The target is a DUF86 domain-containing protein from Bacillota, possibly a single domain of it: MVNYIILNRSEKIDRALNRVYEVYDNDPSNLDDYTKQDSIILNIQRACEATIDLAMHIVAGKVMFKSEE

The starting design is a minibinder of 94 residues: LIEAIDELYDAAKRSTQIDEDFKGGLLSDDEYLRENREVADALDTILAELKAVIFRLVVSFGRRKGLSDEEVEAIYQGHVAAINRKFAEFRAAV

Folding the sequences together gives this model.
């Protein structure tokens, strides 16, 4: 069975980081654009949260495995 | 900025790979724990860099809008509080 939680969180990370790449567009002057600043901040935040959630979900699976005894 | 983003992406890929390897029988319990701790160590550094970028942007935005230092700090904490809480929980689990 496919683990849909891992797949869903991976997609969230990918979307958030791709949005940062697109808005920043390798041009530091985009950081001065008031609307672009908000998008960059929010998507960095989302990516960080989703990455931690993914890693935590994986570790939680191991804990359940050990408790099978 | 770009380097930190690439590193975050790598950490996510690393975590997924660790899980797949363990379920496939390729990692012992000790190896699994060690690799997850390495991800946590990497995330500690990566998250600090990304939070610093968030802070710089919030400060820059606040100064252009004439926000007080207190308003800037509150906005920053609004963005990073969950990051800090979630990472602390993850770090404790590995």
């Amino acid at each position: 069975m496919v683990n849909y939680i891992i797949l869903n969180r991976s997609e969230k990370i990918d979307r958030a980081l791709n949005r940062v790449y697109e808005v920043y567009d390798n041009d530091p002057s985009n950081l001065d654009d008031y609307t672009k600043q908000d998008s960059i901040i929010l998507n960095i935040q989302r990516a960080c949260e989703a990455t931690i959630d993914l890693a935590m979900h994986i570790v939680a699976g191991k804990v359940m495995f050990k408790s099978e005894e | 900025l770009i380097e930190a983003i690439d590193e975050l992406y790598d950490a996510a890929k690393r975590s997924t790979q660790i899980d797949e390897d363990f379920k496939g029988g390729l990692l012992s319990d000790d190896e699994y724990l060690r690799e997850n701790r390495e991800v946590a160590d990497a995330l500690d550094t990566i998250l600090a860099e990304l939070k610093a970028v968030i802070f710089r942007l919030v400060v820059s935005f606040g100064r252009r809008k004439g926000l007080s230092d207190e308003e800037v700090e509150a906005i920053y904490q609004g963005h990073v509080a969950a990051i800090n809480r979630k990472f602390a929980e993850f770090r404790a689990a590995v």

The site is mostly helical. The target presents a long nonpolar strip that includes Ile41, Ile44, Cys48, Ile52, Met56 and Val59, with polar residues such as Asp14, Asp38, Gln45 and Asp53 around it. The binder covers this surface with three helices. Every structure and outcome described here is computed, so statements about binding are predictions and have not been measured. Each trial alters the incumbent, meaning the best design so far, and is compared with it.

Trial 1 puts asparagine in place of His79, and the variant scores far below the starting design. From the binder's third helix, histidine rests against target Ile41 and hydrogen-bonds to target Gln45. The variant cannot be placed reliably on the target, so its contacts are unknown. Asparagine can also form hydrogen bonds, but it is shorter and has no ring, and it may be unable to serve both partners. His79 stays.

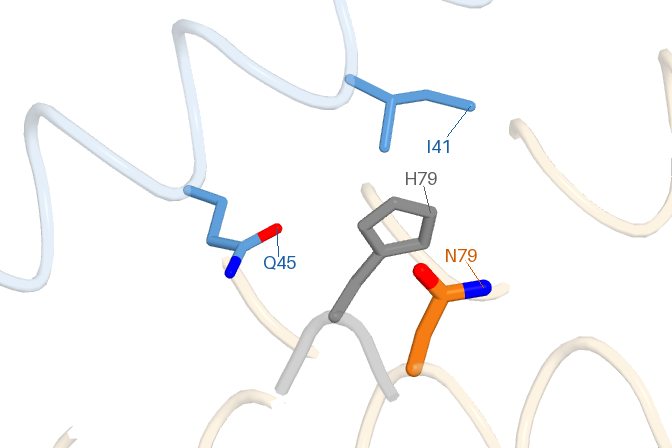
Asparagine (orange) in place of His79 (gray) near target Ile41 and Gln45 (blue), with the variant laid onto the earlier pose. Dashes in these pictures mark polar contacts in a single prediction; the description keeps to bonds found in a majority of the models.

In trial 2, asparagine in place of Asp19 and isoleucine in place of Leu43 are together expected to reduce affinity. Binder position 19, in the first helix, lies against target Ile58 with either side chain. Position 43, in the second, goes from grazing target Thr51 to grazing Ala55. Elsewhere the binder gains contacts with target Asp32 and Gln37 but gives up some packing on Tyr24, Ala55 and Ile58. That exchange may be unfavorable, though the local contacts explain little. The pair is dropped.

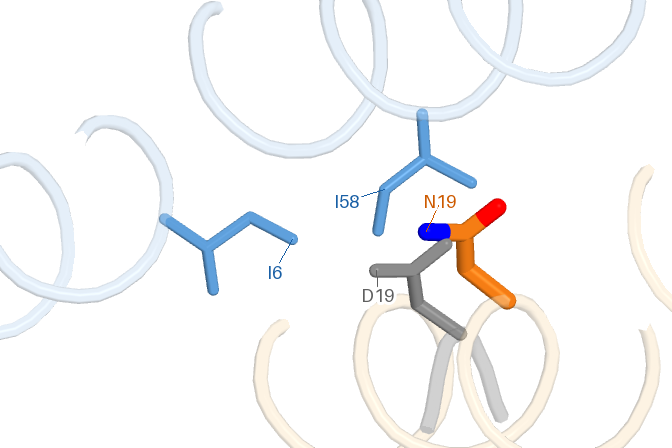
Asparagine in place of Asp19, with target Ile6 and Ile58.

Trial 3 combines leucine in place of Phe87 with alanine in place of Phe90, and scores far below the incumbent. Both positions belong to the third helix. Phe87 only brushes target Ile52, whereas Phe90 covers target Ala55, Met56 and Val59. No dependable pose emerges for the variant. A methyl group would plausibly leave much of that nonpolar patch uncovered, but the substitution at 87 may also contribute. Both phenylalanines remain.

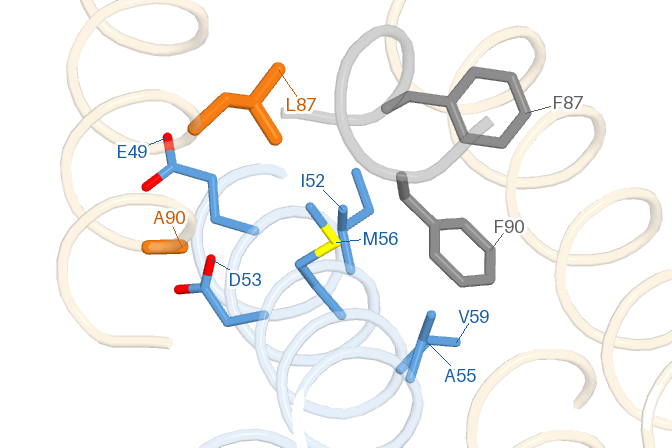
Leucine in place of Phe87 and alanine in place of Phe90, overlaid on the earlier pose beside target Ile52, Ala55, Met56 and Val59.

With leucine in place of Ile2 and methionine in place of Arg64, trial 4 is expected to reduce affinity greatly. Ile2, early in the first helix, sits against target Tyr21 and Tyr24, while Arg64, in the second, has no consistent partner on the target. The variant's placement is uncertain, and the old contacts do not account for so large a loss. Neither substitution is kept.

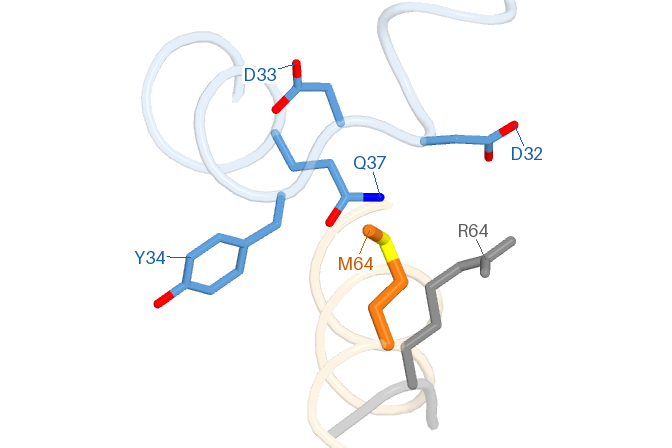
Methionine in place of Arg64, set on the earlier pose near target Asp32, Asp33, Tyr34 and Gln37.

Trial 5, glutamate in place of Lys23, scores below the incumbent. This first-helix lysine makes only glancing contact with target Asn3, and the variant yields no trustworthy pose. Reversing a charge could disturb electrostatics within the binder or across the interface, but the contacts offer no clear reason. Lys23 is retained.

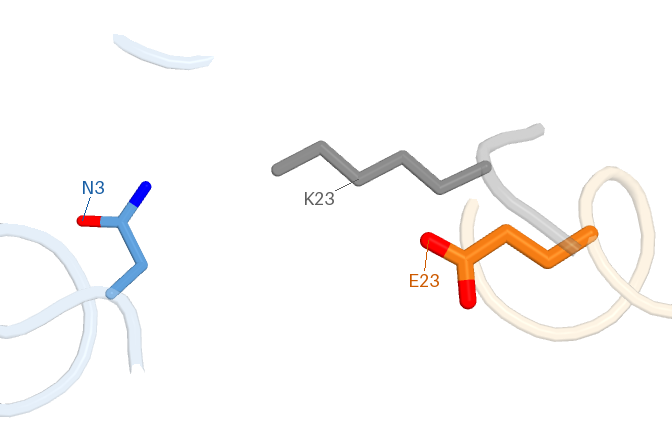
Glutamate in place of Lys23, superimposed on the earlier pose next to target Asn3.

Phenylalanine in place of both Tyr32 and Leu47 makes up trial 6, which scores below the incumbent. Both sit in the second helix. Tyr32 lies against target Ile58 and Lys62 and hydrogen-bonds to the backbone of Ile58. Phe32, which lacks the hydroxyl, keeps no steady contact. Phe47 meets target Cys48 and Ile52 just as leucine does, while elsewhere some packing is gained and some lost. The missing hydrogen bond is a reasonable suspect, although extra bulk at 47 could also shift the binder. The incumbent stands.

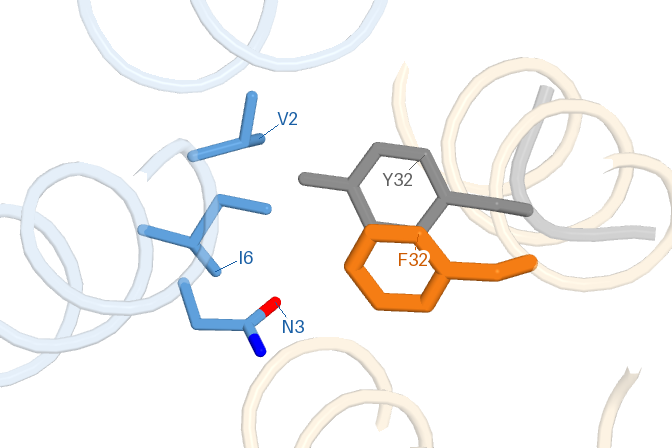
Phenylalanine in place of Tyr32 near target Val2, Asn3 and Ile6, with the old binder laid onto the new pose.

Trial 7 brings isoleucine in place of Phe61 and aspartate in place of Phe90, a pair expected to reduce affinity. In the incumbent, Phe61 reaches from the second helix to Tyr34 in a target loop, and Phe90 occupies its nonpolar patch. The new contacts cannot be assigned with confidence. Burying a carboxylate beside target Met56 and Val59 would probably be costly, because it must shed water without gaining a polar partner, but the two effects are not separated here. The pair is set aside.

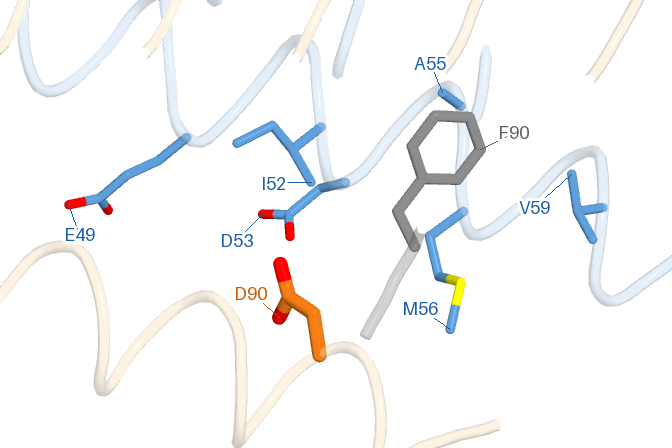
Aspartate in place of Phe90, overlaid on the earlier pose with target Ile52, Asp53, Ala55, Met56 and Val59.

In trial 8, phenylalanine in place of Tyr9 with tryptophan in place of Phe90 scores far below the incumbent. Tyr9, in the first helix, touches target Asp14 and Leu17 and hydrogen-bonds to the aspartate. The prediction gives no secure arrangement for the variant. Phenylalanine cannot supply that hydrogen bond, and tryptophan may be too large for the space at 90, so either could be responsible. Neither is carried forward.

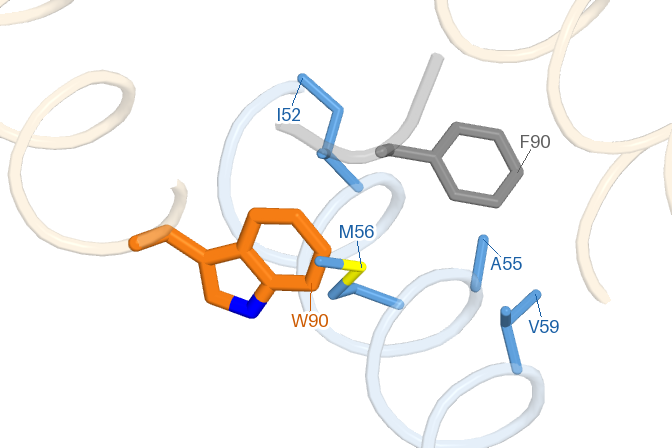
Tryptophan in place of Phe90, set on the earlier pose among target Ile52, Ala55, Met56 and Val59.

Trial 9 puts glutamine in place of Phe61 and scores above the incumbent. The ring's contact with target Tyr34 gives way to packing against target Gln37 and a hydrogen bond to target Asp38, while binder Tyr32 loses its packing on target Ile58. An amide can donate a hydrogen bond and tolerates partial exposure to water, which probably suits this polar edge of the site. Because the substitution comes alone, the gain can be assigned to it. The Gln61 design becomes the incumbent.

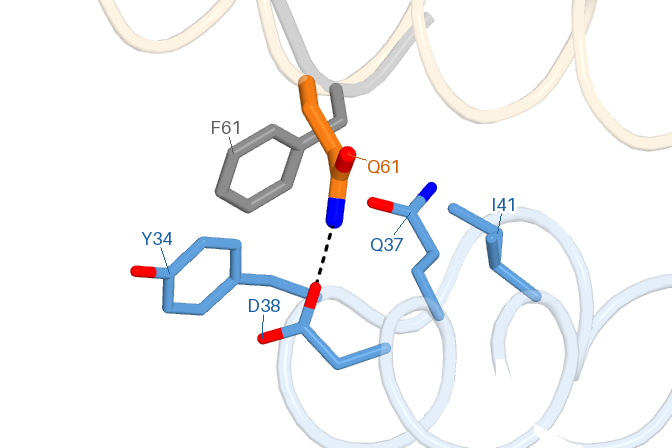
Glutamine in place of Phe61, with target Tyr34, Gln37, Asp38 and Ile41.

Tyrosine in place of Leu8, in trial 10, is expected to reduce affinity. This first-helix leucine fits against target Ala47, Cys48 and Thr51. Tyrosine keeps those partners, reaches target Ile13 and Leu17, and hydrogen-bonds to Thr51 and the backbone of Ala47 and Cys48. However, binder Ser15 and Asn36 lose their packing, and binder Tyr32 loses its hydrogen bond. The larger side chain may wedge the surfaces apart farther along, so a residue can gain contacts at the expense of the whole interface. Leu8 stays.

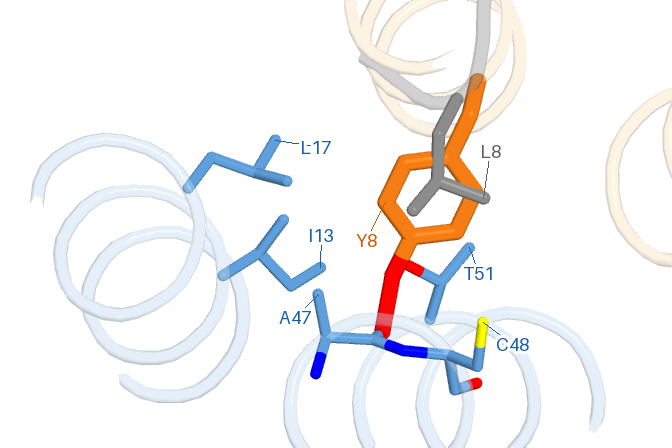
Tyrosine in place of Leu8, with target Ile13, Leu17, Ala47, Cys48 and Thr51.

Trial 11 pairs lysine in place of Leu47 with tyrosine in place of Leu57, and the result scores far below the incumbent. These second-helix leucines face nonpolar surface: Leu47 meets target Cys48 and Ile52, and Leu57 meets target Leu31, Ile40 and Ile41. With no reliable model of the variant complex, we can only infer that a buried charge, an oversized ring or both are poorly tolerated. The incumbent is unchanged.

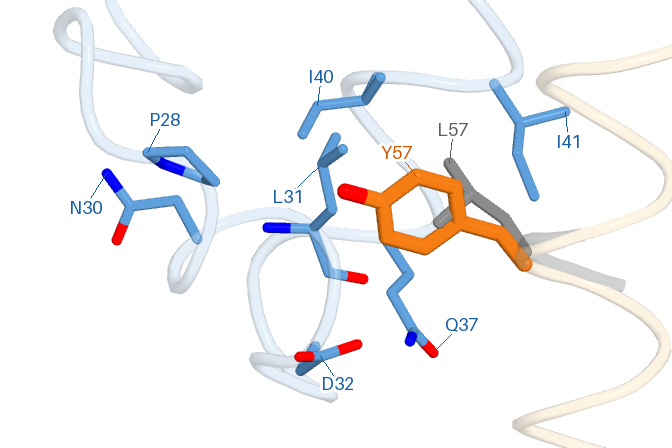
Tyrosine in place of Leu57, superimposed on the earlier pose by target Leu31, Gln37, Ile40 and Ile41.

For trial 12, leucine in place of Ile5 and arginine in place of Tyr9 are expected to enhance affinity. Leu5, in the first helix, keeps isoleucine's contacts with target Leu17, Val20 and Tyr21. In this incumbent, Tyr9 only leans on target Leu17. Arginine preserves that contact and adds a salt bridge to target Asp14 and a hydrogen bond to target Asn18. Binder Asp6 also gains a backbone hydrogen bond to target Tyr21. Arginine's nonpolar stem and charged tip seem well matched to this mixed surface, though Leu5 may share the credit. Both substitutions enter the incumbent.

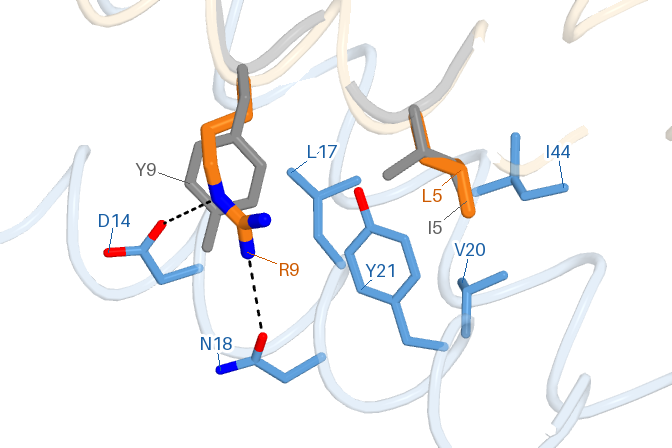
Leucine in place of Ile5 and arginine in place of Tyr9, with target Asp14, Leu17, Asn18, Val20 and Tyr21.

Trial 13, with serine in place of Asp6 and threonine in place of Asp29, scores about level with the incumbent. Serine holds the backbone hydrogen bond to target Tyr21 but loses the one from the side chain. In the second helix, Asp29 now only skims target Lys62 and Lys66, and threonine has no regular partner. These interactions may be worth little, as is common where water competes, or the two effects may cancel. Both aspartates remain.

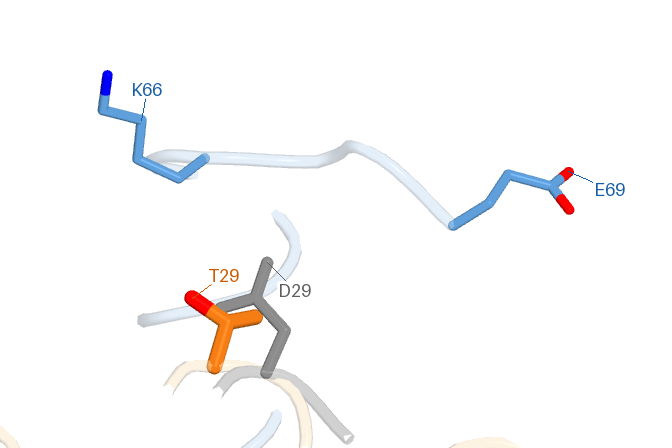
Threonine in place of Asp29, with target Lys66 and Glu69.

Valine in place of Ile2 and isoleucine in place of Leu57 form trial 14, which scores above the incumbent. Val2 keeps contact with target Tyr24 and releases Tyr21. Ile57 retains target Leu31, Ile40 and Ile41 and adds Gln37. Nearby, binder Ile54 reaches target Ile41 and binder Ser60 hydrogen-bonds to target Asp32, while binder Ile83 leaves target Gln45. These modest changes of shape may let the second helix settle more closely, but neither is tested alone. Both are carried forward.

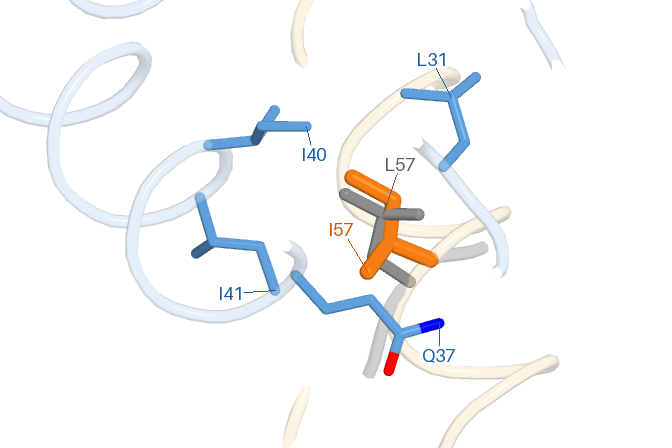
Isoleucine in place of Leu57, with target Leu31, Gln37, Ile40 and Ile41.

In trial 15, isoleucine in place of Thr16 is expected to leave affinity about the same. This first-helix threonine lightly touches target Ile6, Ser10, Leu54 and Ile58, and isoleucine makes firmer contact with Ile6 and Leu54. The contacts do not reveal why the added packing brings no clear benefit. Thr16 stays.

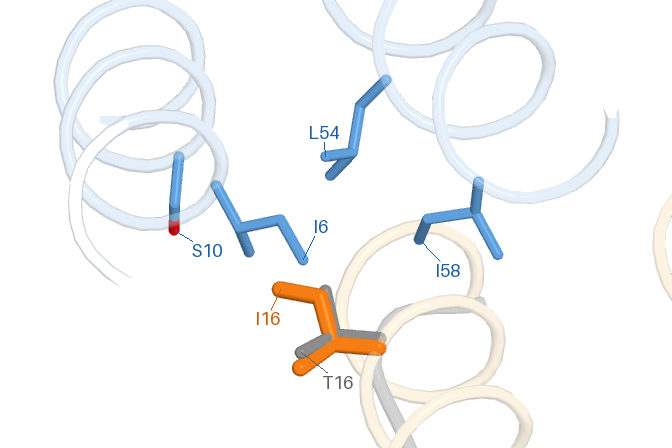
Isoleucine in place of Thr16, with target Ile6, Ser10, Leu54 and Ile58.

Trial 16 introduces tyrosine in place of Ala12 and arginine in place of Ile54, and scores below the incumbent. In the first helix, alanine scarcely reaches target Ile13, Thr51 and Leu54, whereas tyrosine lies against target Ser10, Ile13, Asp14 and Leu54 and hydrogen-bonds to Asp14. Arg54 keeps target Ile41 but trades packing on Ile44 for a hydrogen bond to Gln45. Despite some new packing elsewhere, binder Ser15 loses a contact and binder Ser60 and Arg64 lose hydrogen bonds. Bulk at 12 or charge beside the nonpolar strip may outweigh the gains. The pair is discarded.

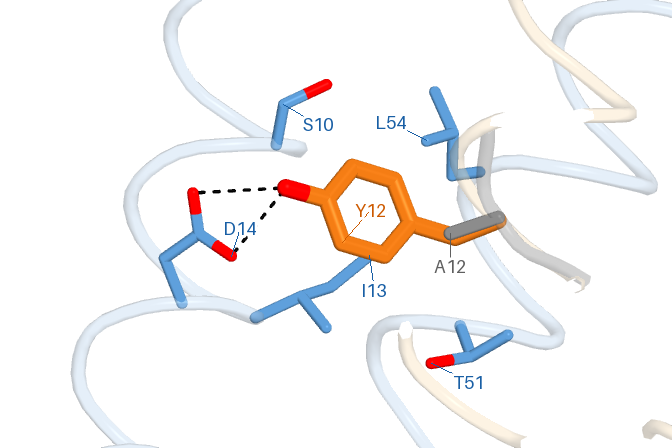
Tyrosine in place of Ala12, with target Ser10, Ile13, Asp14, Thr51 and Leu54.

Valine in place of Leu1, in trial 17, is expected to enhance affinity. Either residue, in the loop at the binder's amino terminus, rests on target Tyr24. The new contact appears elsewhere, between binder Val53 and target Ile44. A smaller terminal side chain may permit a subtle adjustment of the pose, although the local contacts do not establish this. Val1 is kept.

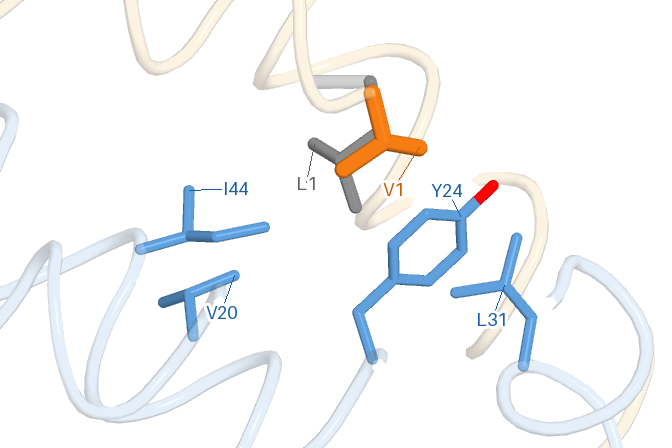
Valine in place of Leu1, with target Val20, Tyr24, Leu31 and Ile44.

The best design overall is the one from trial 17: VVEALDELRDAAKRSTQIDEDFKGGLLSDDEYLRENREVADALDTILAELKAVIFRIVVSQGRRKGLSDEEVEAIYQGHVAAINRKFAEFRAAV

It differs from the start by Val1, Val2, Leu5, Arg9, Ile57 and Gln61. It scores far above the starting design, and its interface is predicted with confidence.

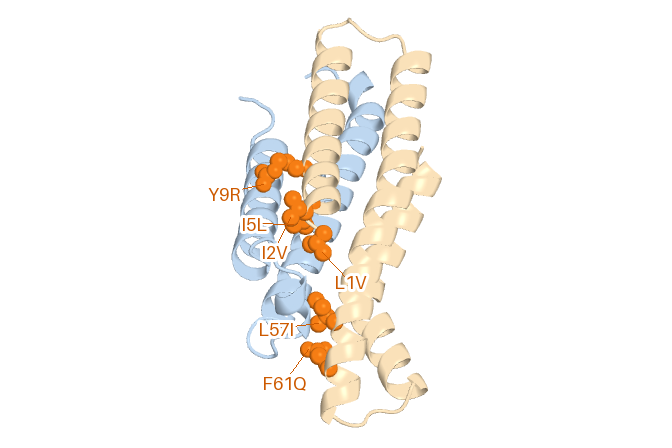
The whole final complex, with the target pale blue, the binder pale orange and the side chains that differ from the start as orange spheres.

Against this target, the predictions favor a core of medium-sized aliphatic side chains. Binder Leu8, Leu47, Leu50, Ile54, Ile57 and Ile83 follow the target's nonpolar strip, while Val1, Val2 and Leu5 cover the surface from target Leu17 to Tyr24. On the third helix, the favored designs keep His79 against target Ile41 and Gln45, Lys86 paired with target Asp53, and Phe90 over target Ala55, Met56 and Val59. Of these three, only His79 is tested alone. Phe90 always changes alongside another residue, and Lys86 is never varied.

Around that core, the predictions favor polar groups with a partner in reach: glutamine at binder position 61 for target Asp38 and, on the evidence of paired substitutions, arginine at 9 for target Asp14 and Asn18 and tyrosine at 32 for the backbone of target Ile58. They disfavor tyrosine at 8, asparagine at 79 and glutamate at 23. Less directly, they also weigh against charge at 47, 54 or 90, aromatic bulk at 12, 47 or 57, and either shrinking or enlarging Phe90.